Researcher: The target is a DUF1273 family protein from Candidatus Faecivivens, possibly just one domain of it: MPAPFDQSRKARSACFTGHRPRMLTNCRLDDLRLDLHIAIQEAVDAGYQYFYCGMAMGSDIIAGELVLALREQFPEIKLICVAPFDAQTDGWPEEWRQRYYRLRDAADEKVSLMPVRFSEGYLVRNRYMVDHSSLLIGVYNGTPWGGTAYTVRYARSQGLKIRLITPAAYRK

The starting design is a 72-residue minibinder: QTSGNWTLAEFEATYLTHVAGFKQGIRRARAAGDRDSERLLRRALRNLRKAFLRYAREQGSPERLAFLRRVN

Folding the sequences together gives this model.
Amino acid sequence: MPAPFDQSRKARSACFTGHRPRMLTNCRLDDLRLDLHIAIQEAVDAGYQYFYCGMAMGSDIIAGELVLALREQFPEIKLICVAPFDAQTDGWPEEWRQRYYRLRDAADEKVSLMPVRFSEGYLVRNRYMVDHSSLLIGVYNGTPWGGTAYTVRYARSQGLKIRLITPAAYRK
Amino acid sequence: QTSGNWTLAEFEATYLTHVAGFKQGIRRARAAGDRDSERLLRRALRNLRKAFLRYAREQGSPERLAFLRRVN
């Protein structure tokens, strides 16, 4: 019998990027959650097993929560939570802080990338997740500036498959 | 380690890993004519060093400071 095909972890890994709640205020969260669910299910059906989540307020946390919910039905999928530094939730509303810690505590793996906060720490976190993945699932309104735009451009430059979700408020 | 007490080895490896990643990113951005990404990554590289220097000073660590001097 020939040896089984050996897939690298990167080839079965996806990562999330997306807007903070401020950019989503005109968006029905139920619609966003449905679109994310569909995209994550498509990835699971395509053989993706590892889902890297940056745990930012908004779409990241929603995506991570959906991965946890799907893990109940697909125990082989894993959530990997990546923080830029330990103090990511400083100044957050209490509801989002609680969701953050529930997500992190339930994750299969947790990573903190740096010993100290600095403004480009989020850039470092986003690059790390892209570098470990072959699919980007992004909630992106098309704005050419900012961390989400950079992450999409970086993922393209690294040859990732790109699955973009445009929040309903920004569709024409 | 993620709770704020990073070893010297972790500090050194983390710094070098991120520097290499930013330098590669800068090279790729230049080759693609992506001036905005190049500018962002060069700023990130400078601020990374400042952040690691700040951490080394807060730890009171001559070894971490000496390392950062050597790799400047």

How does it sit?

Modeller: All structures and binding effects here are computed, and none is a laboratory measurement. The binder's second helix lies along the target's loop from P115 to E120 and reaches L123, R127 and Y150 in the nearby helices. Its first helix meets target M114, V124 and Q158, while W6, in the binder's opening loop, rests against target residues S112 to P115.

Researcher: What happens with L48->A? That leucine lies against the target's F118.

Modeller: It is predicted to be neutral, so the parent sequence stays. Alanine still reaches F118, which suggests the extra bulk of leucine adds little.

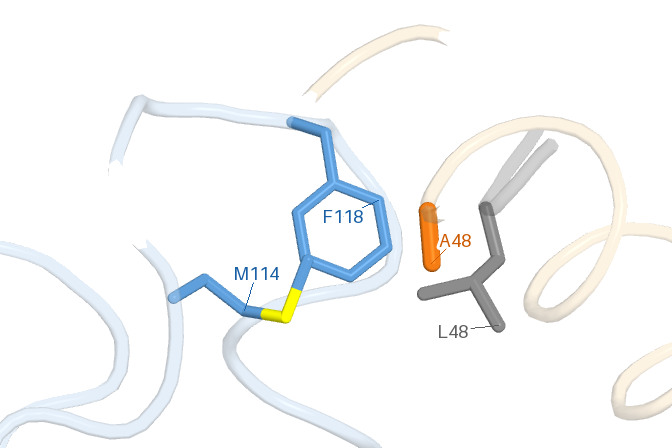
Binder mutation L48->A near target M114 and F118, with the old side chain gray, the new one orange and target residues blue. Each close-up shows one of several predicted models, with close polar atoms joined by dashes; only those that persist from model to model count as bonds in the text.

Researcher: And T2->R with A51->F? T2 grazes target D86, and A51 sits against target F118.

Modeller: The pair is predicted to impair binding and is dropped. The candidate has no reliable placement on the target. A phenyl ring may crowd the spot where a methyl group fits, but the two mutations can't be separated.

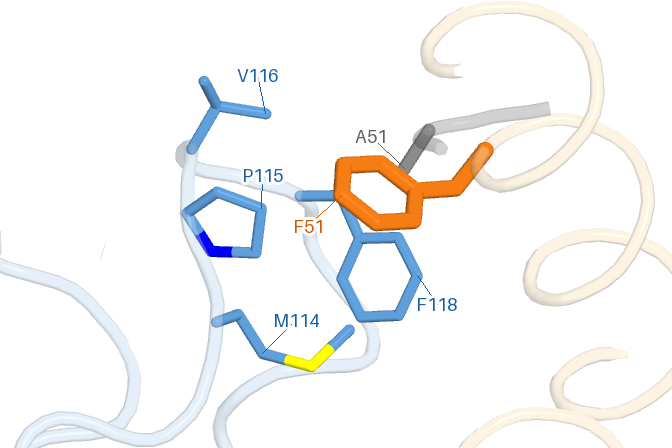
A51->F beside target M114, P115, V116 and F118.

Researcher: R28, in the first helix, hydrogen bonds to target Q158. What about R28->D?

Modeller: The modelled interface improves greatly, and this becomes the parent sequence. D28 itself has no lasting contact with the target. Elsewhere, binder T14 gains target M114, F22 gains F118, and S37 hydrogen bonds to R153, while H18, L40 and L41 each lose a contact. Reversing a charge in this arginine-rich binder may help it settle differently, though the contacts don't establish why the gain is so large.

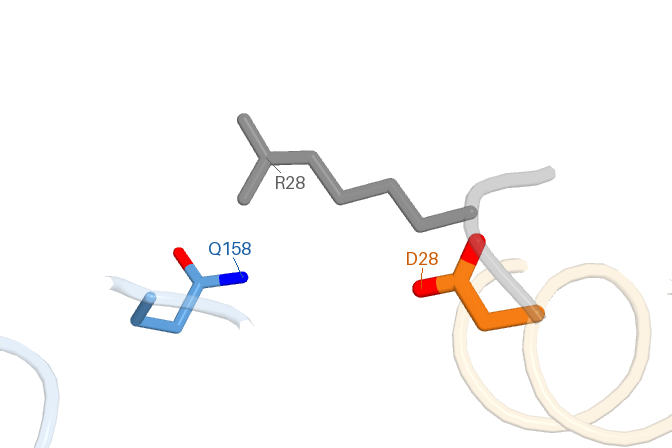
R28->D with target Q158.

Researcher: R43 forms a salt bridge with target E120, and A44 nestles against the same glutamate. How do R43->K and A44->N fare?

Modeller: That candidate is predicted to bind far more weakly and is set aside. No dependable pose emerges. Lysine keeps the charge but lacks arginine's broad hydrogen-bonding head, and asparagine puts polar bulk in a close-fitting spot. Either could be responsible.

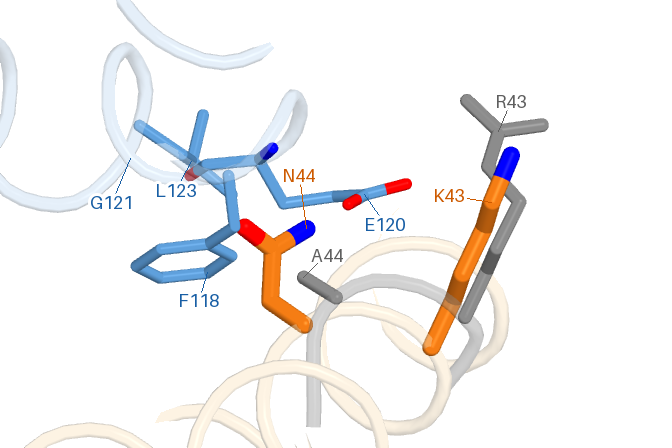
R43->K and A44->N near target F118, E120, G121 and L123.

Researcher: Take R43->V, L48->Y and Y55->F. The original residues meet the target at E120, at F118, and at P115 and V116, respectively.

Modeller: Together they are predicted to be strongly deleterious, so none is kept. The binder's position becomes uncertain. Valine cannot make the salt bridge, tyrosine may be too large beside F118, and position 55 loses a hydroxyl, but no single cause is isolated.

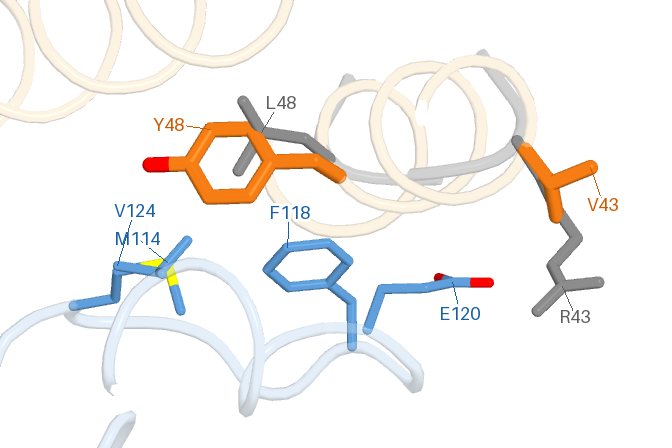
L48->Y and R43->V, laid onto the parent's pose, with target M114, F118, E120 and V124.

Researcher: What about L40->M with A51->W? L40 touches target L123, and A51 now touches target V116 and F118.

Modeller: The modelled interface deteriorates sharply, and the parent sequence stands. There is no trustworthy pose to inspect. Methionine is a mild substitute for leucine, so I suspect tryptophan's size, without being able to prove it.

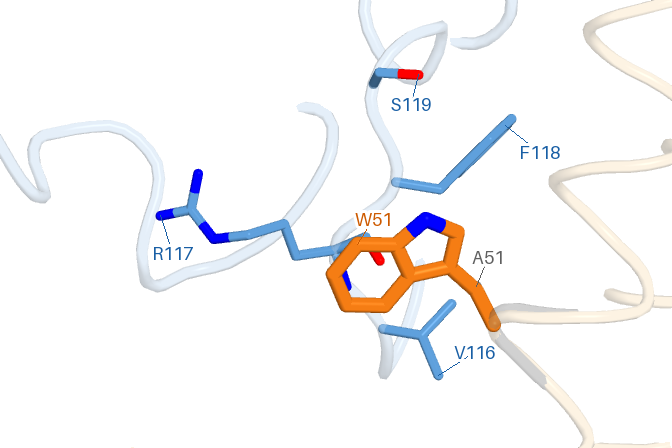
A51->W, laid onto the parent's pose, with target V116, R117, F118 and S119.

Researcher: Consider G21->K with L40->Q. The G21 backbone hydrogen bonds to target R127, and L40 still leans on target L123.

Modeller: This is predicted to improve binding, and both mutations go forward. The new contacts are faint: K21 brushes target Y128, and Q40 skims E120, L123 and Y150. Binder W6 gains a hydrogen bond to target D86, and H18 regains one to the L113 backbone, although F22 loses F118. Lysine suits a helix better than glycine does, which may help, but neither mutation can claim the credit.

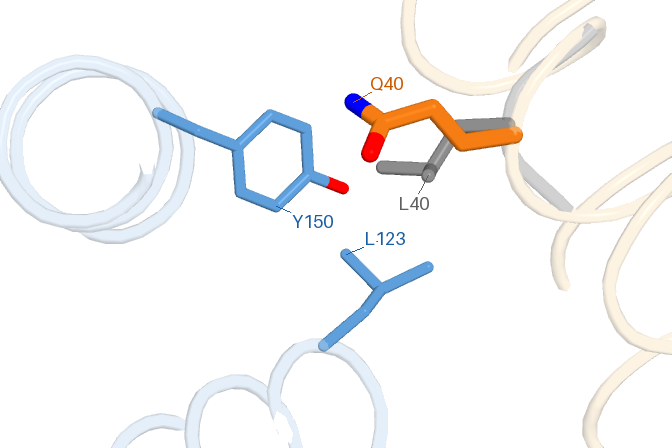
L40->Q with target L123 and Y150, the old binder laid onto the new pose.

Researcher: F22 rests on target V124, and S37 both lies against and hydrogen bonds to target Y150. What do F22->Q and S37->D do?

Modeller: Predicted binding is essentially unchanged, and neither is adopted. D37 keeps both interactions with Y150, while Q22 only grazes V124. Binder D36 also loses a salt bridge to target R153. Both positions seem tolerant, unless opposing effects cancel.

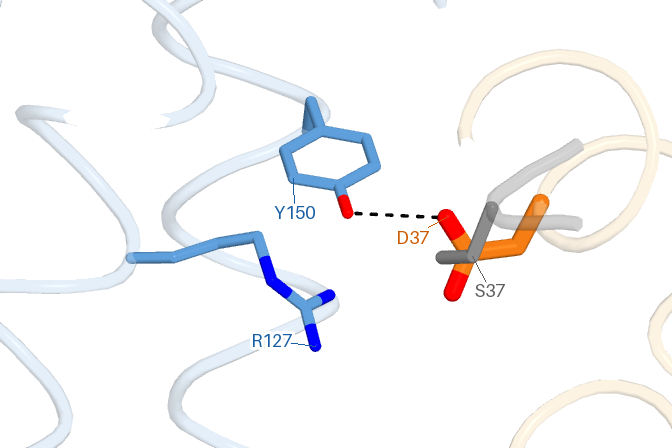
S37->D with target R127 and Y150.

Researcher: And R54->F alone? The arginine hydrogen bonds to the backbone of target R117.

Modeller: It is predicted to impair binding severely and is discarded. The binder no longer finds a well-defined pose. Phenylalanine cannot donate a hydrogen bond to a backbone carbonyl, so the likely cost is losing an anchor on the target's loop.

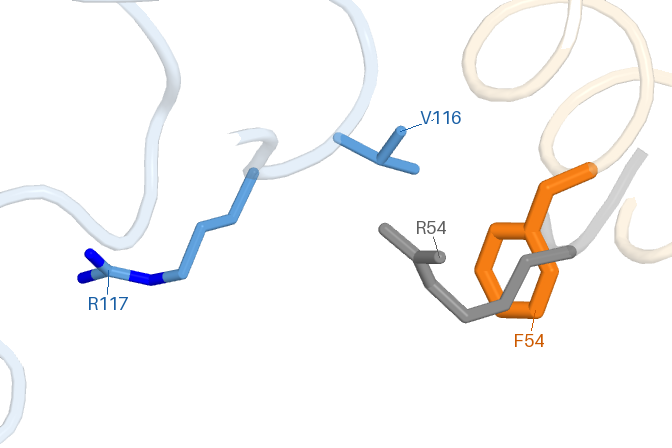
R54->F with target V116 and R117.

Researcher: How about T14->N, Q40->L and L53->R? T14 contacts target M114, Q40 has its light contacts around target L123, and L53 has no consistent partner.

Modeller: The candidate is predicted to bind more tightly and becomes the parent sequence. The restored L40 packs against L123, while N14 and R53 make no stable target contact. The pose shifts: binder W6 gives up target D86 and S112 and gains V116, H18 trades the L113 backbone for a hydrogen bond to R127, and K21 lies against R127. A hydrophobic partner for L123 makes sense, but the earlier gain came with glutamine there, so leucine's share is uncertain.

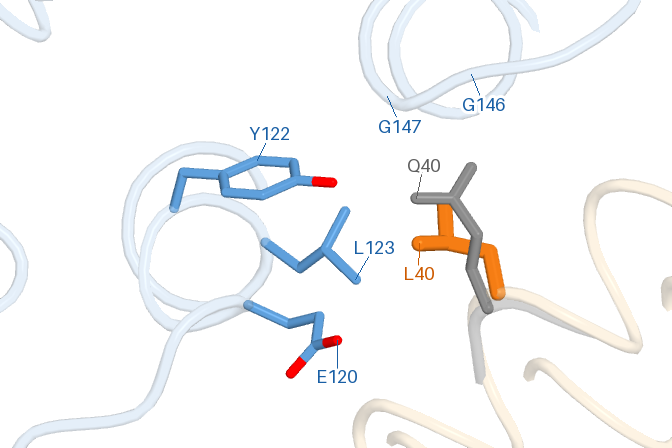
Q40->L with target E120, Y122, L123, G146 and G147, the old binder laid onto the new pose.

Researcher: Now L40->Y, R43->Q and L48->A, whose current residues meet target L123, E120 and F118 in that order?

Modeller: The combination is predicted to be highly deleterious and is not retained. It yields no credible pose. L48->A is neutral by itself in the starting design, so suspicion falls on the bulky tyrosine or on glutamine's inability to form the salt bridge.

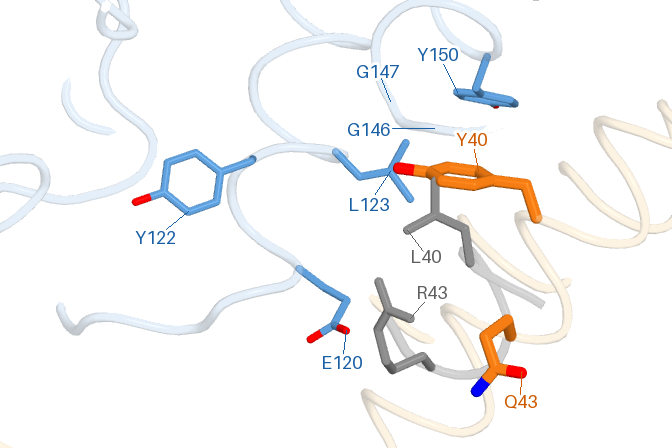
L40->Y and R43->Q with target E120, Y122, L123, G146, G147 and Y150.

Researcher: G4 only skims target P115, while N47 touches target F118 and hydrogen bonds to E120. What of G4->I with N47->H?

Modeller: They are predicted to be neutral, leaving the parent sequence in place. I4 remains peripheral. H47 keeps asparagine's contacts, packs against E120 and adds a hydrogen bond to target S119. Histidine apparently fills the same polar role, and the extra contacts bring no evident net gain.

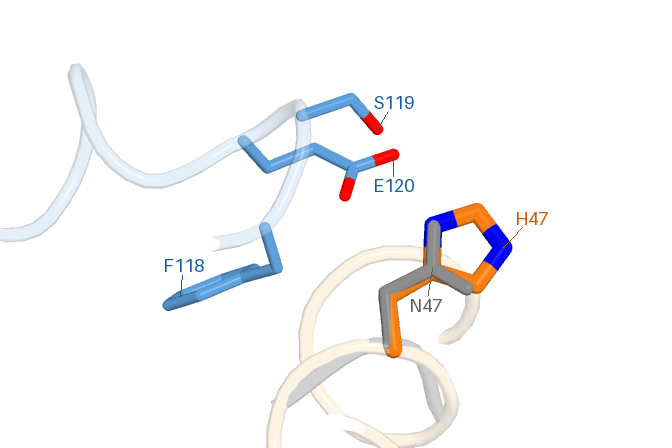
N47->H with target F118, S119 and E120.

Researcher: What happens with D34->S, A51->G and R54->F? D34 forms a salt bridge with target R153, A51 meets target V116 and F118, and R54 holds the R117 backbone.

Modeller: The modelled interface deteriorates badly, and all three are dropped. The placement is unresolved. R54->F is very damaging alone in an earlier parent sequence and could explain this, so we learn little about serine or glycine.

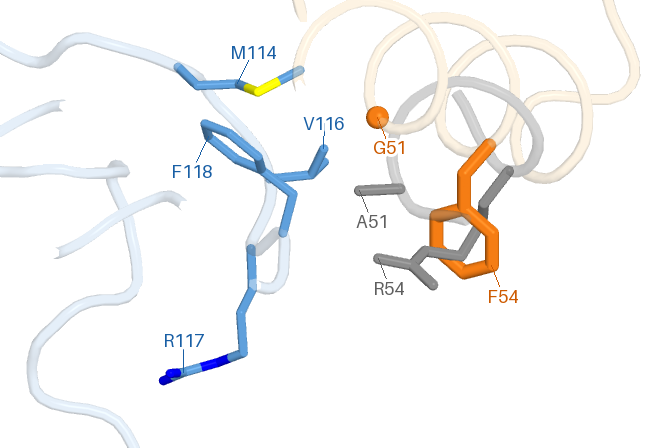
A51->G and R54->F with target M114, V116, R117 and F118.

Researcher: Neither T2 nor R49 has a regular target contact. What about T2->L with R49->K?

Modeller: Predicted binding stays about level, so the parent sequence is kept. L2 reaches target D86, and K49 stays clear of the target. The pose shifts, with binder Q1 and S3 hydrogen bonding to target K110 and D86, while W6 loses V116 and both H18 and K21 lose R127. The gains and losses may simply offset each other.

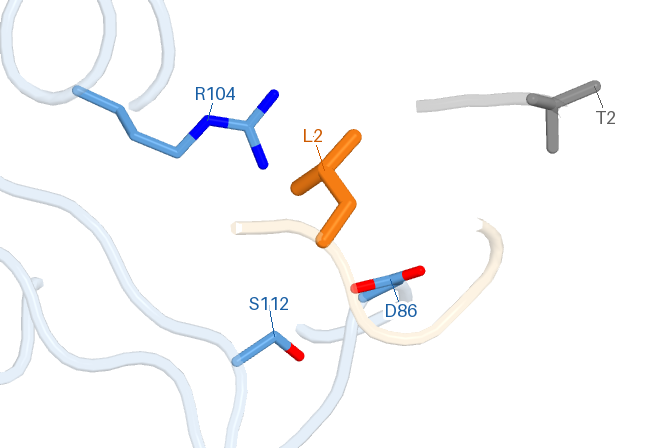
T2->L with target D86, R104 and S112, the old binder laid onto the new pose.

Researcher: And A51->V alone, where alanine fits against target V116 and F118?

Modeller: It is predicted to bind much more weakly and is rejected. Valine keeps both contacts and adds target P115, yet the binder loses W6's contact with V116 and the H18 and K21 contacts with R127. The branched side chain probably wedges the helix out of its preferred seat, consistent with the phenylalanine and tryptophan candidates.

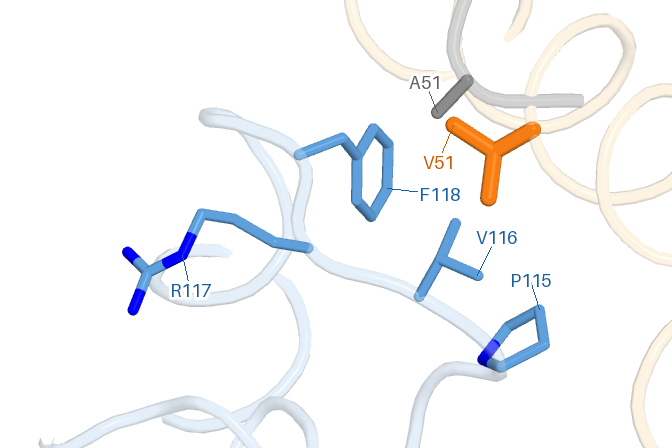
A51->V with target P115, V116, R117 and F118.

Researcher: Which design comes out best overall?

Modeller: The one carrying T14->N, G21->K, R28->D and L53->R, with leucine back at position 40. It is predicted to bind far more tightly than the start, and its interface is modelled with confidence: QTSGNWTLAEFEANYLTHVAKFKQGIRDARAAGDRDSERLLRRALRNLRKAFRRYAREQGSPERLAFLRRVN

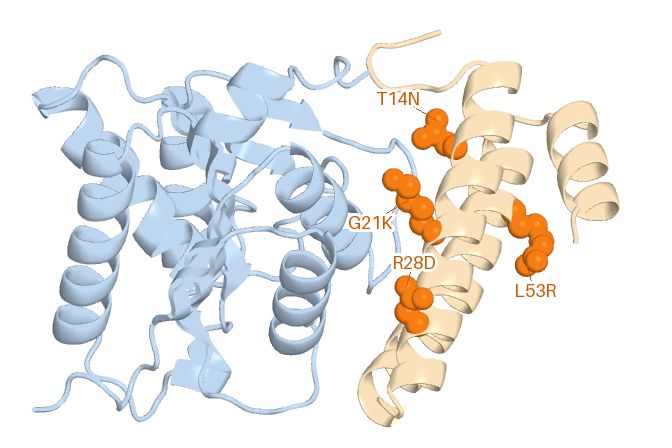
The whole final complex, with the target pale blue, the binder pale orange and side chains that differ from the start as orange spheres.

Researcher: So what does this target want from a binder?

Modeller: The predictions favor a helix fitted closely along the target's P115 to E120 loop. The clearest preferences are alanine at binder position 51, against target V116 and F118, and arginine at 54, bonding to the R117 backbone. Around target E120 they favor R43, a small A44 and a polar asparagine or histidine at 47, though the evidence comes from combined mutations.

Binder W6, F52 and Y55 supply aromatic cover around target M114 to V116, while F22, L40 and L48 cover F118, L123 and V124. Of these, position 48 tolerates alanine, and 22 and 40 appear to tolerate glutamine. At the polar edge, binder H18 and K21 meet target R127, K21 pairs with D131, and D34 and S37 engage R153. Aspartate is strongly favored over arginine at binder position 28, despite making no steady contact.

The predictions argue against enlarging A51, replacing R54 with a hydrophobic ring or disturbing the R43 salt bridge, and against assuming that more contacts mean tighter binding.